# Side-chain swaps in a minibinder against an AraC/XylS-type domain protein

The target was an HTH araC/xylS-type domain-containing protein from Alphaproteobacteria.

Target sequence: MLDIAVAQIRAQLQAGDVSIEDAARSMDTSVRTLQRELQQAGADFRSLTSAVRIERATELLMGTNVSVTSISEELGYSSPAGFSRAFRKATGLGPREFRSTDPGNDRRGVKWQDAFVAPMG

Starting binder sequence: MSEEELEKLKEFAKRLARKARRMFRNGVKNAKTKEDLNIAKIISRLMLRRIFELRLRRLRALRRRRRRRR

Predicted starting complex, target first:
Amino acid sequence: MLDIAVAQIRAQLQAGDVSIEDAARSMDTSVRTLQRELQQAGADFRSLTSAVRIERATELLMGTNVSVTSISEELGYSSPAGFSRAFRKATGLGPREFRSTDPGNDRRGVKWQDAFVAPMG
Amino acid sequence: MSEEELEKLKEFAKRLARKARRMFRNGVKNAKTKEDLNIAKIISRLMLRRIFELRLRRLRALRRRRRRRR
Repeated sequence: MLDIAVAQIRAQLQAGDVSIEDAARSMDTSVRTLQRELQQAGADFRSLTSAVRIERATELLMGTNVSVTSISEELGYSSPAGFSRAFRKATGLGPREFRSTDPGNDRRGVKWQDAFVAPMG
Repeated sequence: MSEEELEKLKEFAKRLARKARRMFRNGVKNAKTKEDLNIAKIISRLMLRRIFELRLRRLRALRRRRRRRR
């Protein structure tokens, strides 16, 4: 259940809007059933969406040079400041600080997107 | 996948694992509500799954390269 819901939220972030109605429809279930099953797994849709947004943000911060403003917009935050607060609360670092900090090495120029976004074949 | 791309994948997964550990520790430390704690736990699970996916992709690519070599 949780893994499937995460996949739907990730797909919806790419499209720009995240909706429990669309997620339930894609999972061939009702909103009420989805909410109940998430609660039984120790989550709810809002918390799950927040977590997916933060996880996606880490990928963008580590793998690309996309600006914090653009990341905020892509992930559906109302403002860059709101994104930064949520990110710091979840990770202990602001987005810019996160991008520049590596516990084992202070800097790497590796662009994740370039390495793993290549088409199949 | 080239050898260079495979090495970058390996290094990126290592960096992601280190950051995931720090993020979990900080998220639990900073949690003020049950919701905060749940979010930290979910983020950790998502990042670990991503790390596994990256490692599996690398292993599959290595197996593919070995079958093609002579």

All structures and binding effects described here were predicted by computer, not measured at the bench.

## Candidate 1: L to Y at position 16, M to S at 23, G to A at 27

In the binder's first helix, L16 lay against target M62, M23 met target T58, T91 and F98, and G27 grazed target A90. Together, the swaps were predicted to strengthen binding. The binder shifted, and its Y16 hydrogen-bonded to target T58 while contacting E59 and M62. S23 and A27 touched the target only lightly. Tyrosine may have suited this partly polar surface, though no swap was tested alone. This design became the baseline.

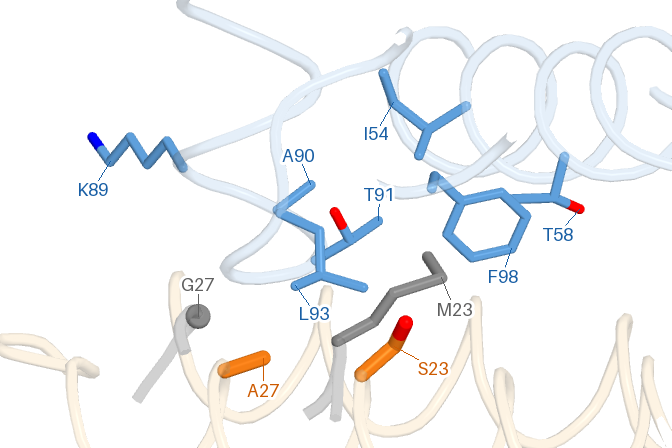
M to S at 23 and G to A at 27 near target A90, T91 and F98, with old side chains gray, new ones orange and target residues blue. The close-ups each come from a single predicted structure, whose polar contacts are dashed; the discussion ignores those that don't recur across predictions.

## Candidate 2: F to L at position 12

Binder F12, in the first helix, rested on target M62 and G63. With leucine there, predicted affinity fell. L12 met target W112 and F116 instead, suggesting that the smaller side chain could not replace the ring against M62 and G63. The baseline stayed.

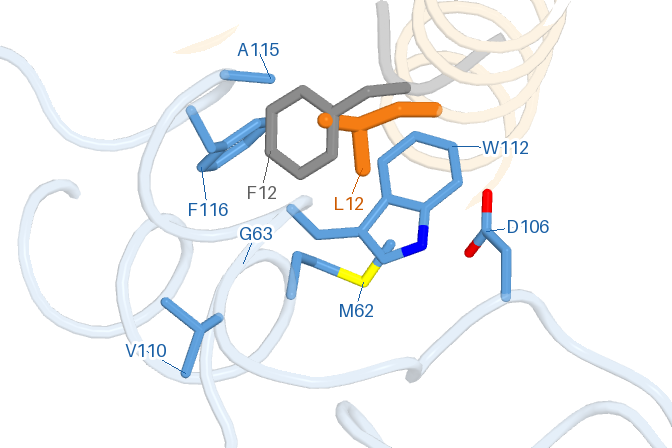
F to L at 12, with target M62, G63, W112 and F116.

## Candidate 3: S to W at position 23

Binder S23 brushed target T91, L93 and F98. This swap was computed to be strongly unfavorable and was dropped. No reliable binding arrangement emerged. The site had accepted flexible methionine and small serine, so a broad, rigid indole probably did not fit.

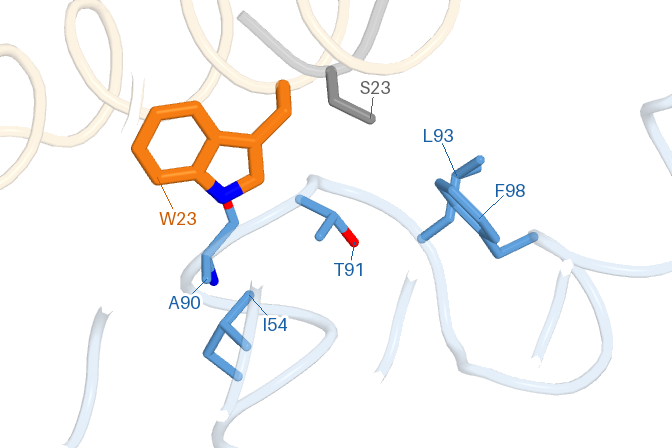
S to W at 23, with target T91, L93 and F98.

## Candidate 4: E to V at position 7, K to R at 8

Early in the first helix, binder E7 had no lasting target contact, while K8 leaned on target F116. Predicted binding was essentially unchanged. V7 also lacked a partner, and R8 kept the F116 contact, as one might expect of another long, positive side chain. Neither swap was kept.

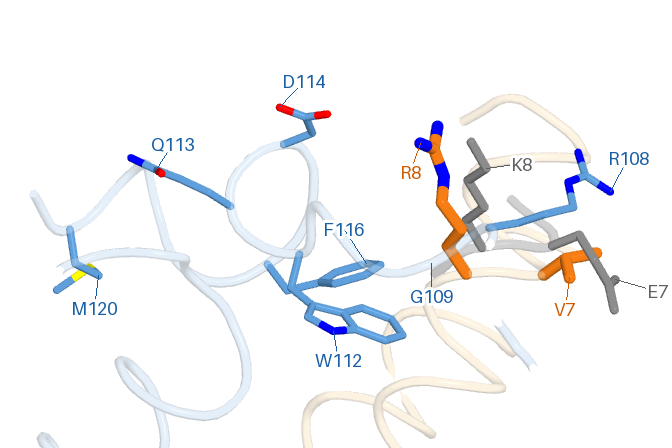
E to V at 7 and K to R at 8, with target W112 and F116.

## Candidate 5: K to T at position 8, R to H at 15, K to Y at 19

Binder K8 touched target F116, and R15 met target M62 and formed a salt bridge with D102. Binder K19 lay along target M62 and F98, hydrogen-bonding to the backbone of F98 and S100. The candidate was a much poorer predicted binder and was discarded. In a shifted complex, T8 lost contact, H15 met target W112 and F116, and Y19 met L93. Losing the salt bridge and backbone bonds plausibly contributed.

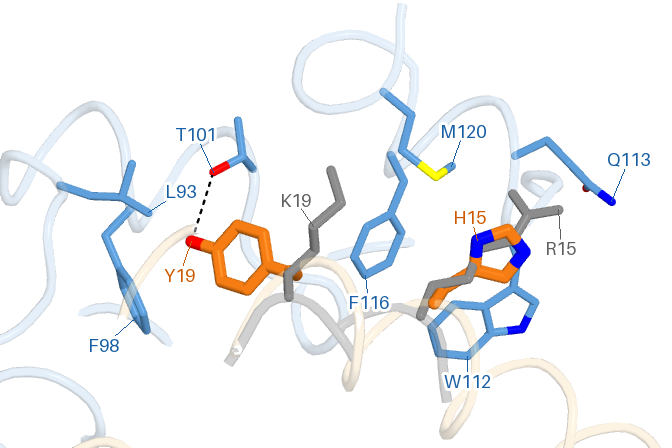
R to H at 15 and K to Y at 19 near target L93, F98 and W112, with the old binder laid onto the new pose.

## Candidate 6: N to R at position 26

Binder N26, late in the first helix, touched target G92. The predicted effect was positive. R26 kept that contact, added target L93 and formed a salt bridge with E97. Arginine's length and charge probably let it cross the loop to an acid beyond asparagine's reach. The baseline now included R26.

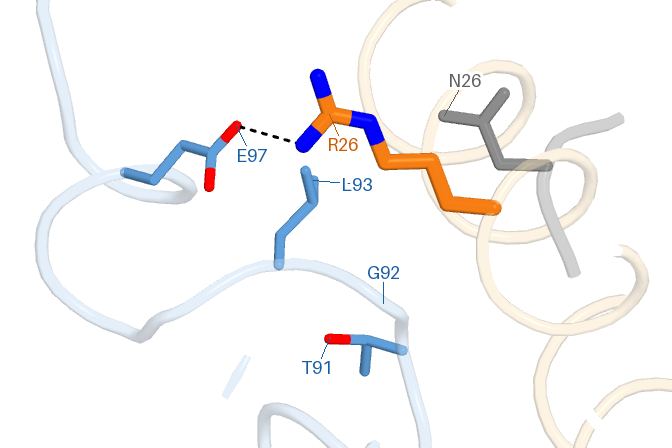
N to R at 26, with target G92, L93 and E97.

## Candidate 7: R to E at position 18, I to F at 43

Binder R18 had no consistent partner, while I43, in the second helix, sat against target A51, I54 and A90. Predicted affinity fell sharply, and both swaps were rejected. E18 stayed unengaged. F43 spread to target E55, T58 and T91, but several first-helix contacts vanished. The ring may have wedged the partners apart, although the charge reversal could also have mattered.

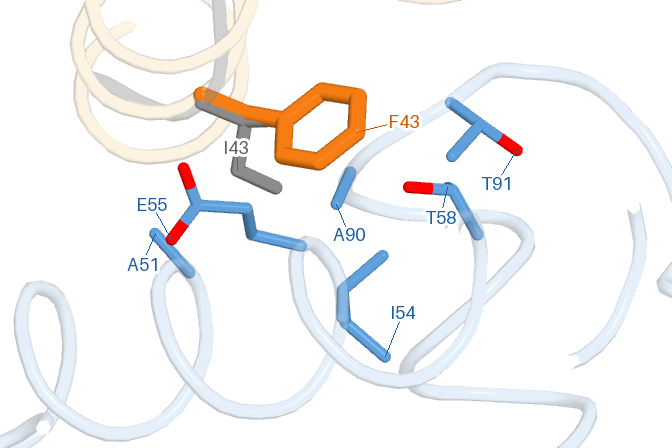
I to F at 43, with target A51, I54, T58 and A90.

## Candidate 8: R to A at position 15, D to G at 36

Binder R15 contacted target M62 and W112, and D36, in the second helix, paired with target K89. These swaps were predicted to weaken binding. A15 only skimmed the target, and G36 lost the salt bridge. Either loss, or glycine's tendency to loosen helices, could have been responsible. The baseline held.

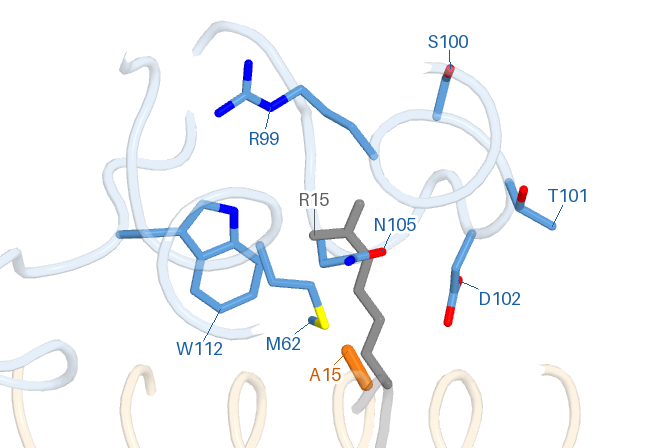
R to A at 15, with target M62, D102 and W112.

## Candidate 9: K to R at position 8, A to V at 40, R to L at 50

Binder K8 touched target F116, and A40 had no regular partner. In the second helix, binder R50 contacted target A118, formed a salt bridge with E59 and hydrogen-bonded to the F116 backbone. The predicted effect was strongly negative, and nothing was kept. The complex could not be modelled with confidence. Since R8 had been tolerated earlier, suspicion fell on added bulk at 40 or leucine's inability to make R50's polar bonds.

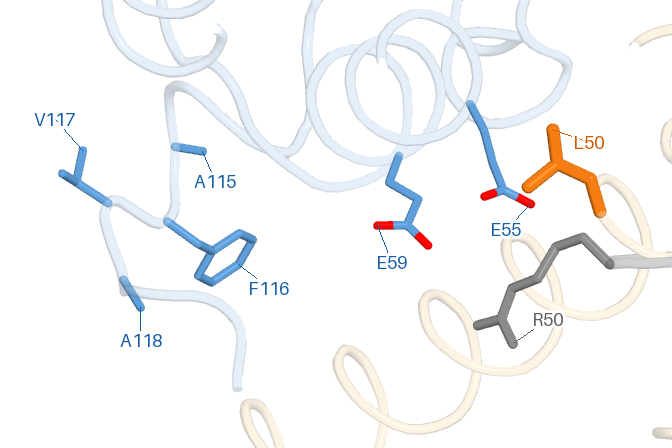
R to L at 50, with target E59, F116 and A118.

## Candidate 10: K to Y at position 8, E to T at 35

Binder K8 rested on target F116, while E35, in the second helix, grazed target S47. The pair was computed to be highly unfavorable and was abandoned. T35 still grazed S47, but Y8 moved to target W112, and binder L9 and E11 lost their contacts with F116 and W112. The ring may have disturbed this aromatic patch, though its effect was not isolated.

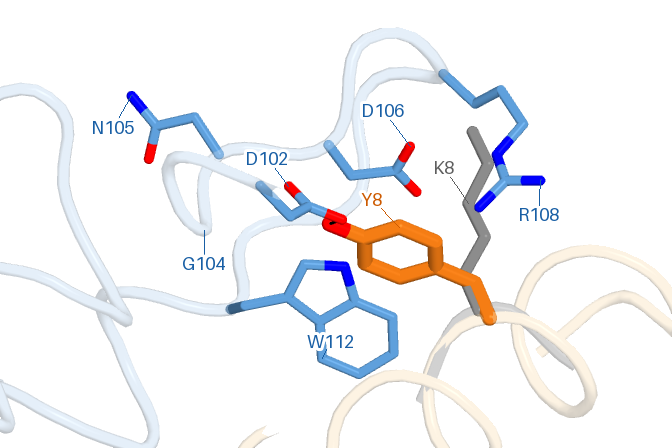
K to Y at 8 near target W112, with the old binder laid onto the new pose.

## Candidate 11: N to M at position 38, I to L at 42

In the second helix, binder N38 hydrogen-bonded to the backbone of target G42, and I42 met target L48 and A51. Predicted affinity rose. M38 lay across target G42, A43 and S47, while L42 added A43 and S47 to the existing contacts. Broader nonpolar coverage of these small residues apparently outweighed the lost hydrogen bond. Both swaps entered the baseline.

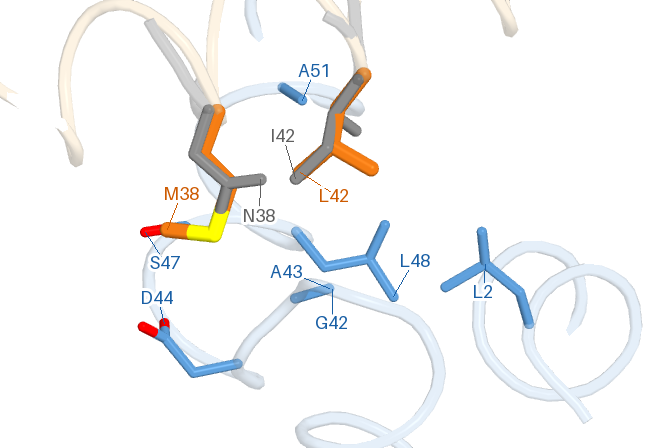
N to M at 38 and I to L at 42, with target G42, A43, S47, L48 and A51.

## Candidate 12: I to Q at position 39

Binder I39, in the second helix, touched target S47. The swap was computed to be roughly neutral. Q39 hydrogen-bonded to the S47 backbone and met target A51, but contacts elsewhere were lost as well as gained, perhaps cancelling any benefit. Isoleucine stayed.

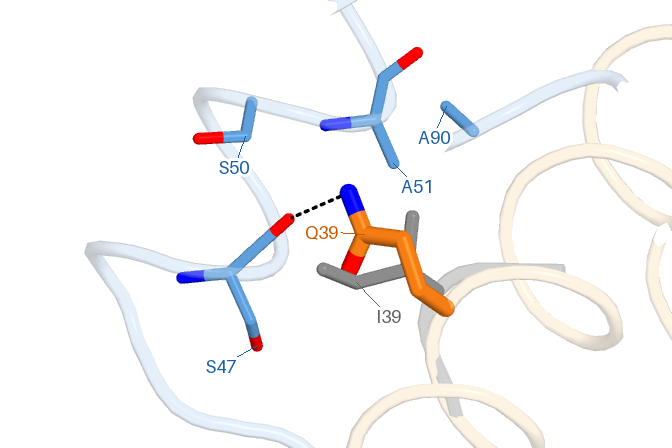
I to Q at 39, with target S47 and A51.

## Candidate 13: K to G at position 19, A to R at 27, L to I at 42

Binder K19 engaged target M62 and F98, A27 sat against target T91, and L42 covered target A43, S47, L48 and A51. This combination was predicted to weaken binding greatly and was set aside. No trustworthy placement was found. Earlier baselines had carried I42, so removing the lysine or crowding position 27 seemed likelier causes.

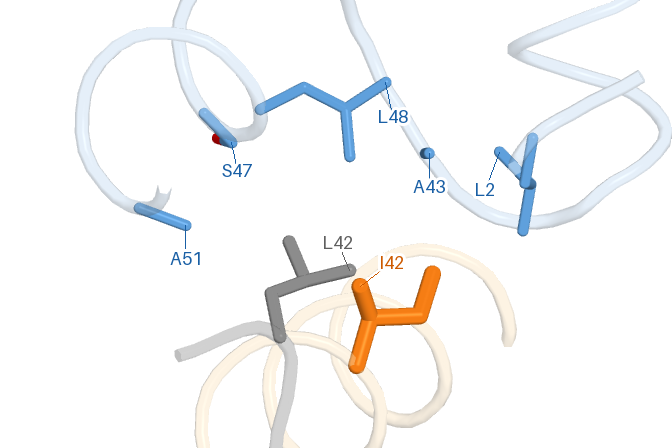
L to I at 42, with target A43, S47, L48 and A51.

## Candidate 14: E to M at position 11, R to F at 18, L to M at 54

Binder E11 touched target W112, R18 now paired with target D102, and L54, in the second helix, met target F116. Predicted affinity hardly moved. M11 lost contact, F18 met target P103, and M54 retained F116. The new nonpolar contact may have offset the lost salt bridge. The baseline was retained.

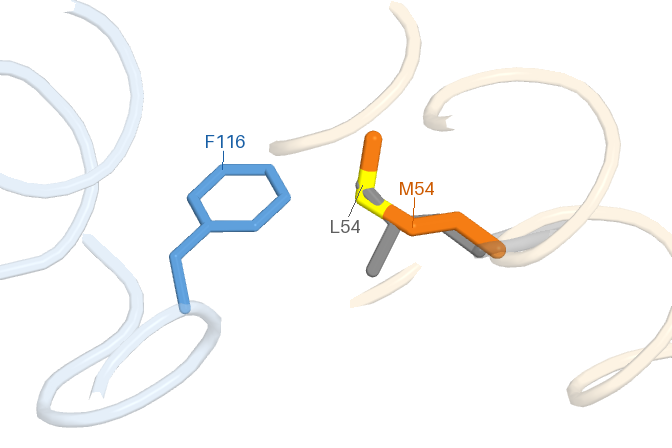
L to M at 54, with target F116.

## Candidate 15: F to L at position 12

In this baseline, binder F12 spanned target M62, G63, W112 and F116. Leucine made a far poorer predicted binder and was not adopted. The binder moved, and L12 kept only M62. As in candidate 2, leucine seemed too small to bridge the site.

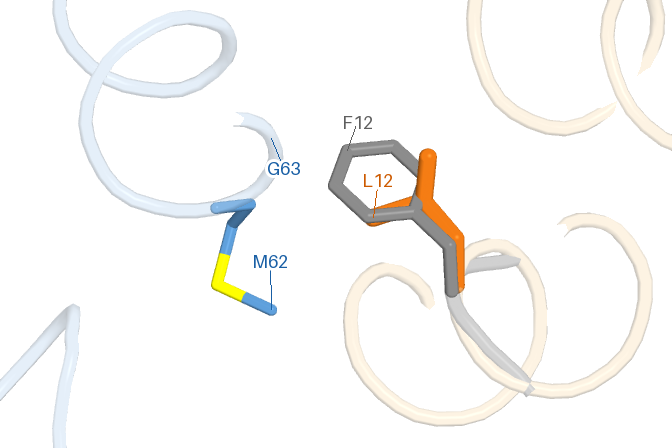
F to L at 12 near target M62 and G63, with the old binder laid onto the new pose.

## Candidate 16: A to V at position 27

Binder A27 sat against target T91. The predicted effect was large and negative, so alanine remained. V27 still touched T91, but binder Y16 lost its links to target E55 and E59, and M38 lost target S47. The local contact did not explain the drop, though a branched side chain may have nudged the helices out of place.

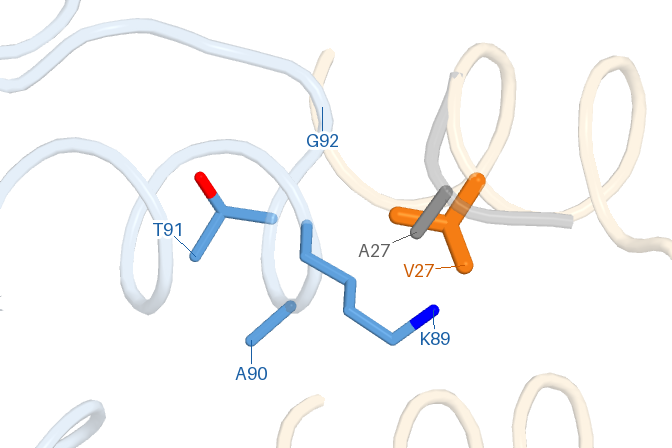
A to V at 27, with target A90, T91 and G92.

## Candidate 17: F to Y at position 12

Binder F12 bridged target M62, G63, W112 and F116. Predicted binding stayed about level. Y12 preserved those contacts, suggesting that the ring mattered and the hydroxyl added little. Phenylalanine was kept.

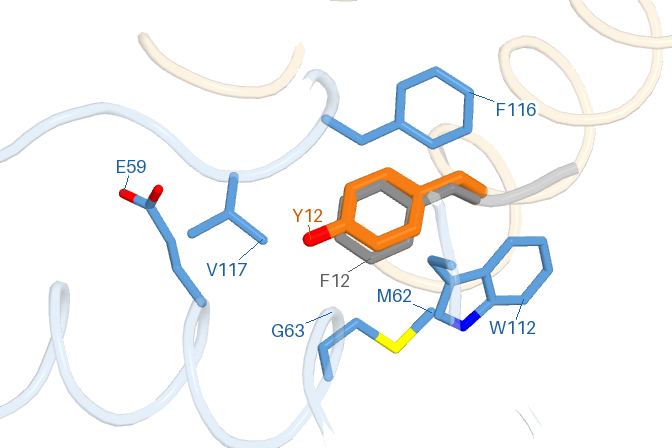
F to Y at 12, with target M62, G63, W112 and F116.

## The resulting design and what the predictions favored

Candidate 11 was best overall, a much better predicted binder than the start, with a confidently modelled interface. It carried Y16, S23, R26, A27, M38 and L42.

Final binder sequence: MSEEELEKLKEFAKRYARKARRSFRRAVKNAKTKEDLMIAKLISRLMLRRIFELRLRRLRALRRRRRRRR

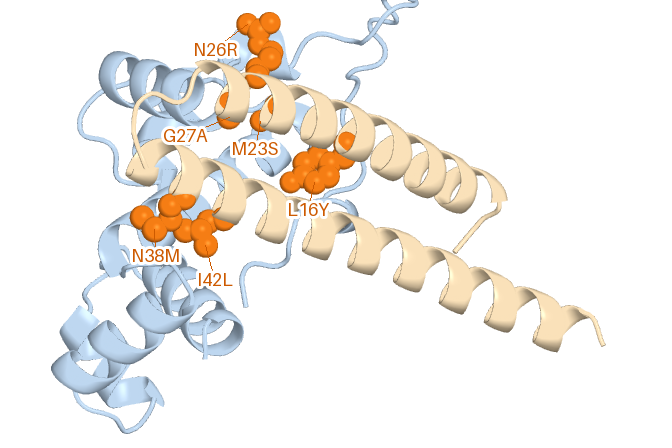
The final complex, with the target pale blue, the binder pale orange and side chains that differ from the start as orange spheres.

On the binder's first helix, single swaps gave the clearest evidence. The predictions favored an aromatic ring at 12, spanning target M62, G63, W112 and F116, and arginine at 26, beside target G92, L93 and E97. They disfavored leucine at 12, tryptophan at 23 and valine at 27, so small residues were the safer choice facing target T91.

Grouped swaps gave less certain support for binder Y16 against target T58 and E59, and for nonpolar M38 and L42 over the target's G42 to A51 stretch. Binder I43 and L46 covered the neighboring surface around target A51, and a candidate with phenylalanine at 43 fared badly.

The predictions also favored keeping long, positive side chains at binder positions 8, 15, 19 and 50, along with binder D36 opposite target K89. Binder K19 reached the target's F98 backbone, and R50 reached E59 and the F116 backbone. Every candidate that gave up the charge at one of these positions was a poorer predicted binder, although each carried other swaps too.